# Tuning a helical minibinder against a Rheinheimera N-acetyltransferase

A histidine, flanked by a tyrosine and a threonine on a β-strand, is the landmark of this site on an N-acetyltransferase from Rheinheimera. The site also takes in a glycine-rich loop and parts of two helices.

Target sequence: MQVQHQIPQCCFIYQAEGAEARLEYRLFQAQGQPAVDLYHTFVPPEFRGQGIAALLTTAALEWARQQHLQIHASCSYVARQLEVSGKN

Starting minibinder, 86 residues: GNAERRLIRALGELFARLVKERVKREPDPEKARRLRQHLDAFLAMWDDVKPEEKAEFLADDLQALKRIDPEFYEEVVAAIREKAAQ

Here is the predicted structure of the unmutated complex.
Amino acid sequence: MQVQHQIPQCCFIYQAEGAEARLEYRLFQAQGQPAVDLYHTFVPPEFRGQGIAALLTTAALEWARQQHLQIHASCSYVARQLEVSGKN
Amino acid sequence: GNAERRLIRALGELFARLVKERVKREPDPEKARRLRQHLDAFLAMWDDVKPEEKAEFLADDLQALKRIDPEFYEEVVAAIREKAAQ
């Protein structure tokens, strides 16, 4: 089970058996600071119930923190995950 | 109990169907895109959410919908309340 970061396409993907789940982002500047917006998570029916959205989100957040990016989340799932983590 | 869990699952399915149908008839392509992305996020997680947590997850997801389309949010809440009362 492997998450791939496709840097030119600005996404993290998980694929198997001809199906693909993905988390999409975009880079931008927020008040002069480099930032990322995690804006779209899609998991095809074949992968649902297997924790794939969480796997993609974890990979993206680890990468963003390593890159010192200000993290924004237009995707409601990612926004909720950031609130929970920030309160811990 | 089991009846409450079946109801919550049915409410989540109703939610997803309503948003899907709304995306099809939304004339503003930007709003349709935001609604589609919201639906995709919900479906990406729904089957992963533990049965006892689904009601809170759905409630949180409805609040996120309110930020995208508050008038449609009210329609969805009304439909969910009606289904829950049956």
């Amino acid at each position: 089970m492997q998450v791939q970061h496709q840097i030119p396409q600005c996404c993290f993907i998980y694929q198997a058996e001809g199906a693909e789940a993905r988390l999409e982002y975009r880079l931008f500047q927020a008040q002069g600071q480099p930032a990322v917006d995690l804006y779209h998570t899609f998991v095809p029916p074949e992968f649902r119930g297997q924790g794939i959205a969480a796997l993609l989100t974890t990979a993206a957040l680890e990468w963003a923190r390593q890159q010192h990016l200000q993290i924004h989340a237009s995707c409601s799932y990612v926004a909720r995950q950031l609130e929970v983590s920030g309160k811990n | 109990g089991n009846a409450e869990r079946r109801l919550i699952r049915a409410l989540g399915e109703l939610f997803a169907r309503l948003v899907k149908e709304r995306v099809k008839r939304e004339p503003d392509p930007e709003k349709a895109r935001r609604l589609r992305q919201h639906l995709d996020a919900f479906l990406a997680m729904w089957d992963d959410v533990k049965p006892e947590e689904k009601a809170e997850f759905l409630a949180d997801d409805l609040q996120a919908l309110k930020r995208i389309d508050p008038e449609f949010y009210e329609e969805v809440v009304a439909a969910i309340r009606e289904k829950a009362a049956q």

All structures and binding effects described here were computed, and none was tested at the bench.

In the starting model, the binder met the target through helix 2. Binder Q37 and D40 lay against target H40, binder M45 reached target A53 and Y77, and binder D48 hydrogen-bonded to the backbone of the target's G49, Q50 and G51. Each candidate was built from the working design, meaning the best one so far, and compared with it. All swaps were in the binder.

## The strand around target T41 and its neighbors

The first candidate, A41D, appeared highly beneficial to predicted binding. The alanine, on helix 2, had only grazed target T41, C75 and S76. The aspartate hydrogen-bonded to the backbone of T41 and rested against C75. A carboxylate is a good partner for an exposed backbone NH, and on so short a side chain it probably helped pin the helix to the strand. D41 went into the working design.

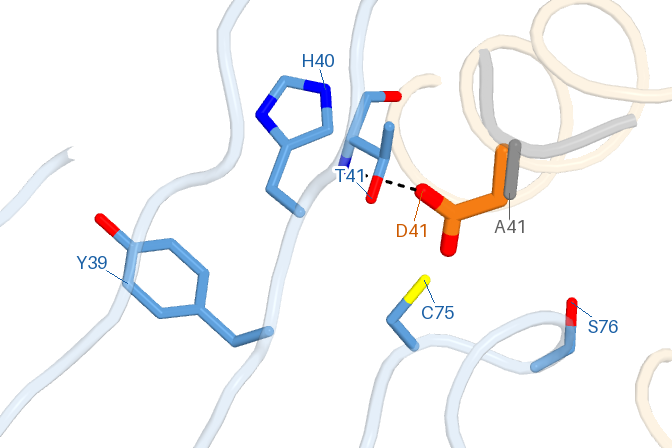
A41D near target Y39, H40, T41, C75 and S76, with the old side chain in gray, the new one in orange and target residues in blue. Each close-up shows one of several predicted models, with close polar atoms joined by dashes; a bond that most other predictions lack is treated as absent in the text.

With L43I+K50D+F57I, the binder was predicted to hold the target far less avidly. Position 43 on helix 2 touched target R48 before and after, while loop position 50 had no lasting contact either way. On helix 3, I57 leaned on target R80, which the phenylalanine had only brushed, and binder D41 gained a hydrogen bond to the backbone of target S76. These contacts did not explain the loss, and no single swap could be blamed. All three were dropped.

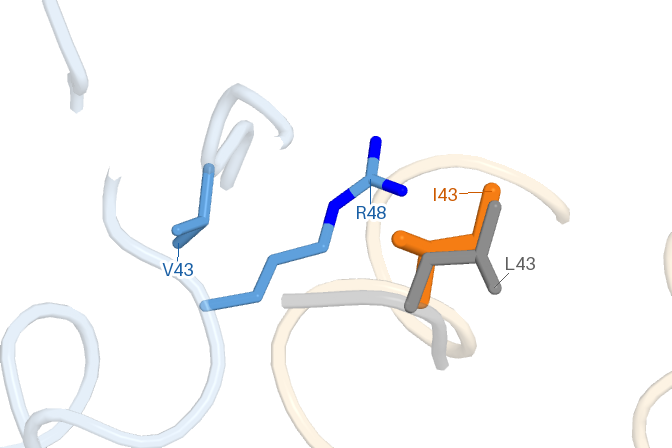
L43I beside target V43 and R48.

For A44Y, the modeled consequence for complex formation was a large loss. The alanine on helix 2 had been tucked against target T41 and V43, whereas the tyrosine variant could not be placed reliably on the target. My reading is that the helix ran close enough to the target here to admit a methyl group but not a phenol ring. A44 stayed.

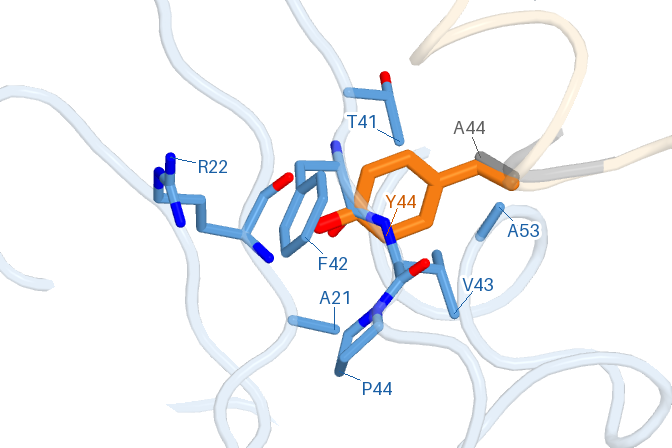
A44Y laid onto the earlier pose, with target T41, F42, V43, P44 and A53 among the residues drawn.

D40N+D41L+D48Y looked severely detrimental to predicted binding. These helix 2 aspartates had hydrogen-bonded to target H40, the T41 backbone and the backbone of G49 to G51, respectively. Without them, no convincing complex emerged. Leucine's side chain cannot hydrogen-bond, and tyrosine is a poor substitute for a compact carboxylate, so lost polar anchoring was a plausible cause, though the swaps could not be separated. The aspartates were kept.

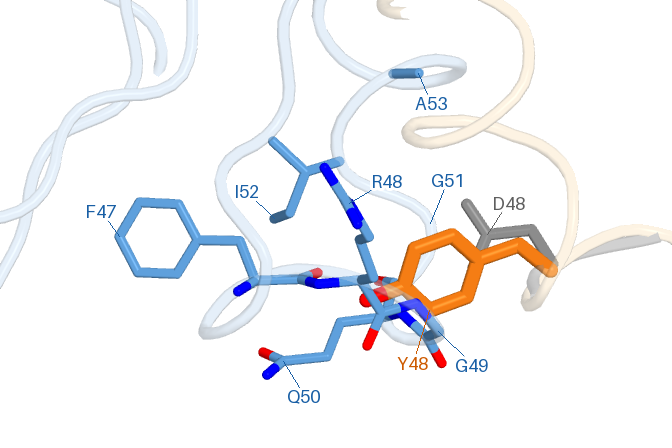
D48Y superimposed on the earlier pose, alongside target F47 through A53.

## Along helix 2, between target R48 and H40

With D47Y, the binder was expected to bind much as before. Both side chains lay against target R48, and the variant added a contact between binder F57 and target Y77. Arginine can pair with either an acid or an aromatic face, which might explain the even trade. The working design retained D47.

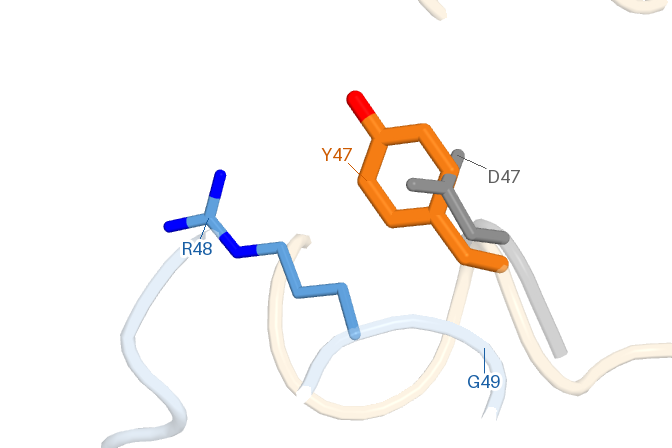
D47Y next to target R48 and G49.

Q37L brought a large computed loss in complex formation. The glutamine had sat against target Y39 and H40, but the binder now adopted a different pose, with the leucine against target G49, Q50 and G51. Those new contacts belonged to a rearranged complex, suggesting that leucine supported the original arrangement poorly. The swap was discarded.

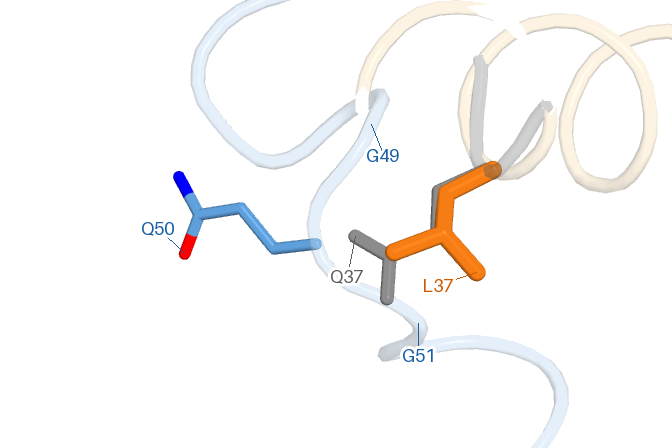
Q37L near target G49, Q50 and G51, with the old binder laid onto the new pose.

L43Y+M45R+D48T appeared very harmful to binding in the prediction. Binder L43 had touched target R48, M45 had lain against target A53 and Y77, and D48 had held the glycine-rich loop. The variant had no dependable placement. An arginine in a largely nonpolar spot could have been costly, as could a shorter, neutral residue facing the loop backbone, but this candidate could not distinguish them. None of the swaps was kept.

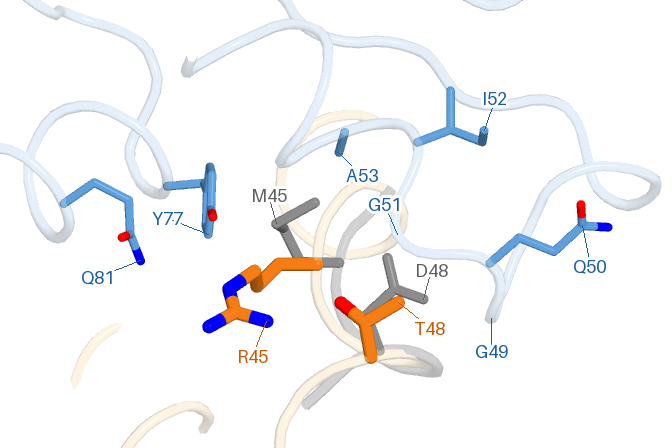
D48T and M45R overlaid on the earlier pose, with target G49 through A53, Y77 and Q81.

With Q37H, the binder was predicted to bind more avidly. The histidine met the same target residues as the glutamine, Y39 and H40, so the gain involved no new partner. A flat imidazole may have fitted those aromatic neighbors better than a flexible amide while remaining polar. H37 joined D41 in the working design.

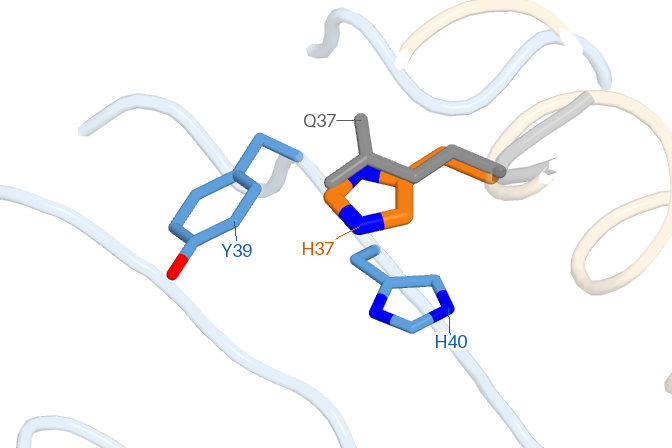
Q37H against target Y39 and H40.

## The target H40 patch and the binder's flanking helices

For D40T+D41S+D60Y, the predicted result was a steep loss in complex formation. Binder D40 had hydrogen-bonded to target H40 and touched F42, binder D41 had held the target T41 backbone, and D60 on helix 3 had formed a salt bridge with target R80. The variant yielded no trustworthy pose. Threonine and serine may have been too short to replace the acids, and tyrosine lacked the charge for a salt bridge, but their individual costs were unknown. The working design stood.

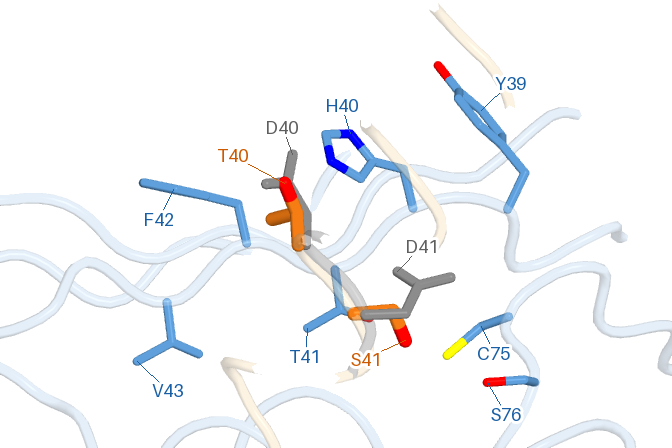
D41S and D40T laid onto the earlier pose, near target Y39 through V43, C75 and S76.

D40H alone appeared detrimental to modeled binding. Like the aspartate, the new histidine hydrogen-bonded to the target's own H40 and lay against that residue and F42. The contacts therefore left the decline unexplained, although the acid's charge or smaller size might have suited this patch better. Binder D40 remained.

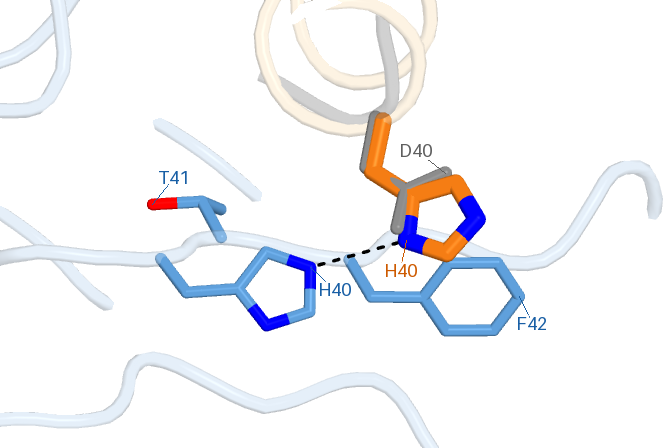
The binder's D40H swap beside target H40, T41 and F42.

With K20E, predicted binding stayed about where it was. This helix 1 position made no persistent contact with the target as either lysine or glutamate, which was probably why even a charge reversal mattered so little. It was not carried forward.

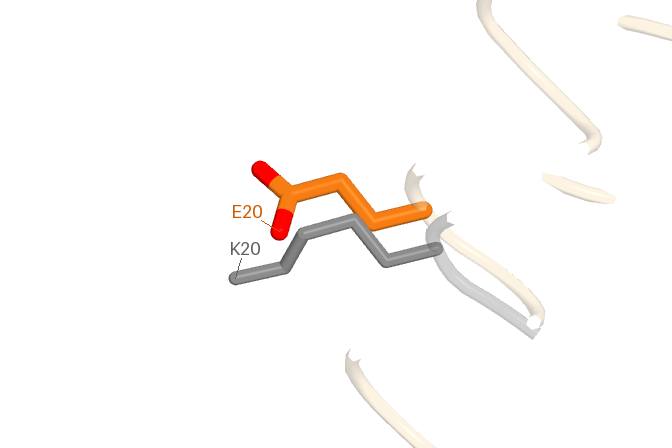
K20E on the binder, with no target residue near enough to be drawn.

H37T meant a loss for complex formation in the model. The histidine had touched both target Y39 and H40, while the threonine kept only H40. The short, branched side chain seemed unable to span the patch that glutamine and histidine had both covered, and H37 was retained.

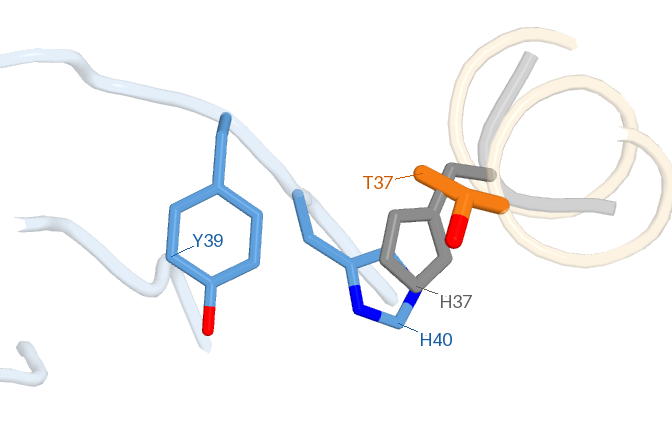
H37T with target Y39 and H40.

## From target C75 and Y77 across to the loop and strand

R9E+M45F+D61F appeared beneficial to predicted binding. Position 9 on helix 1 had no regular target partner in either form. On helix 2, F45 kept the methionine's contacts with target A53 and Y77 and also reached T41 and C75. On helix 3, position 61 exchanged a hydrogen bond to target S76 for a packing contact with it. Fuller filling of a mostly nonpolar hollow by F45 was an attractive explanation, but no candidate isolated that swap. All three entered the working design together.

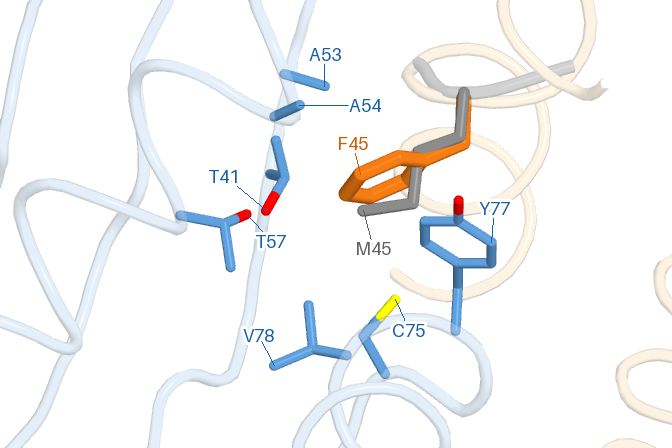
M45F among target T41, A53, A54, T57, C75, Y77 and V78.

With D47L, the binder was expected to hold the target about as well as before. Leucine rested on target R48 just as aspartate had. Since acidic, aromatic and aliphatic residues had now fared alike here, this contact apparently depended little on side-chain chemistry. D47 was left in place.

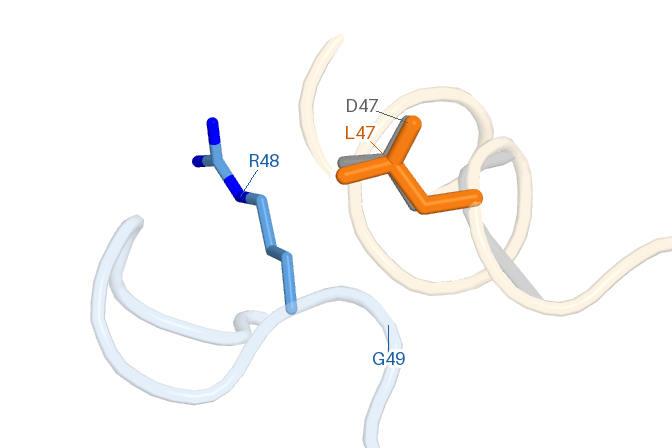
D47L alongside target R48 and G49.

The reversion D41A produced a large predicted loss in complex formation. It removed the carboxylate that had bonded to the target T41 backbone beside C75, and the binder no longer settled into a reliable pose. This mirrored the first candidate and indicated that the swaps adopted since then could not compensate for losing D41, which stayed.

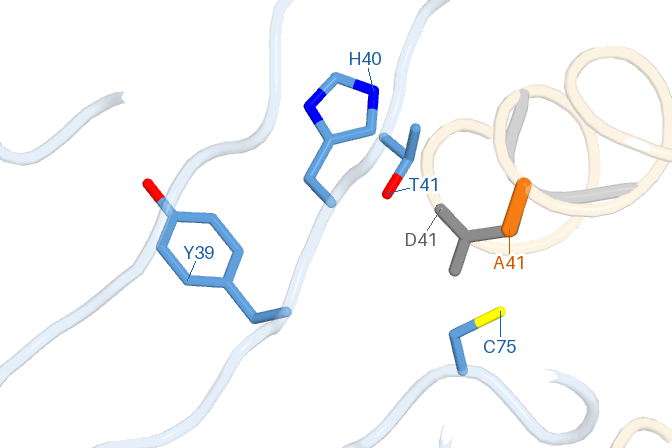
D41A superimposed on the earlier pose, with target Y39, H40, T41 and C75.

H37I looked strongly detrimental to computed binding. The histidine had lain against target Y39 and H40, and with isoleucine the binder's placement became uncertain. Branching at the β-carbon can strain a helix, but leucine lacks that feature and had also done badly, while threonine has it and had cost less. A preference for a polar side chain with enough reach fitted the series better. H37 was kept.

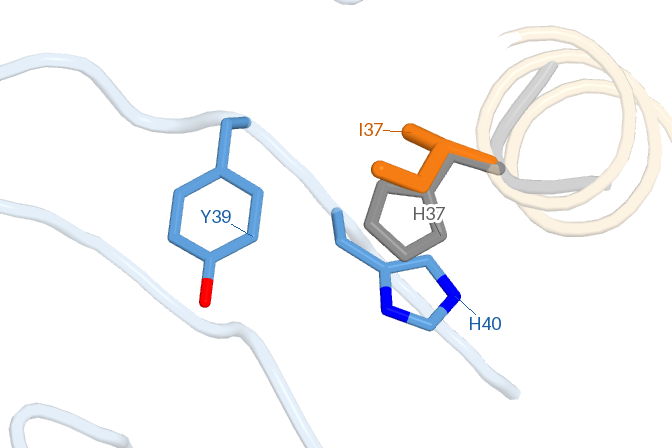
H37I overlaid on the earlier pose, next to target Y39 and H40.

## The interface as a whole

The best design overall carried R9E+Q37H+A41D+M45F+D61F. It was predicted to bind far better than the starting design, and its interface was modeled with confidence.

Final sequence: GNAERRLIEALGELFARLVKERVKREPDPEKARRLRHHLDDFLAFWDDVKPEEKAEFLADFLQALKRIDPEFYEEVVAAIREKAAQ

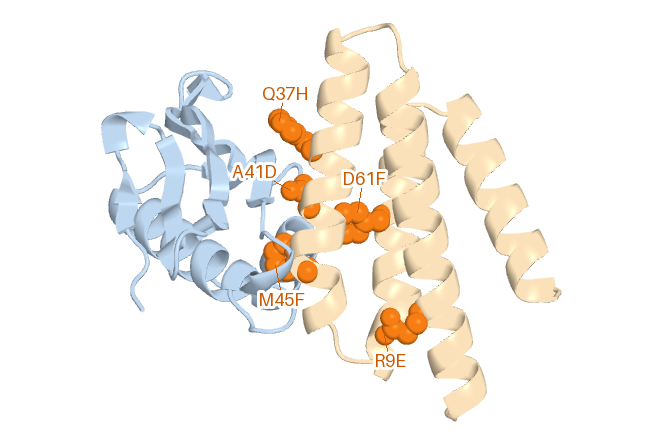
The whole final complex, with the target in pale blue, the binder in pale orange and side chains that differ from the start as orange spheres.

The predictions favored a binder that presented short acids along helix 2. The strongest case was D41, directed at the target T41 backbone and tested by single swaps in both directions. Aspartate at binder position 40 was preferred to histidine against target H40. Binder D48 engaged the backbone of target G49 to G51, though it was only ever replaced alongside other residues.

Around those acids, the models favored histidine at binder position 37 against target Y39 and H40, and a small residue at 44 against target T41 and V43. Phenylalanine at 45, between target T41, A53, C75 and Y77, was favored as part of a set with binder E9 and F61. Helix 3 completed the interface, with E56 and D60 salt-bridging to target R80, F57 on target Y77 and F61 on target S76. Binder positions 20 and 47 tolerated the swaps tried.

The predictions argued against an aliphatic residue or threonine at binder position 37, a bulky ring at 44, and any combination that stripped the aspartates from 40, 41 or 48.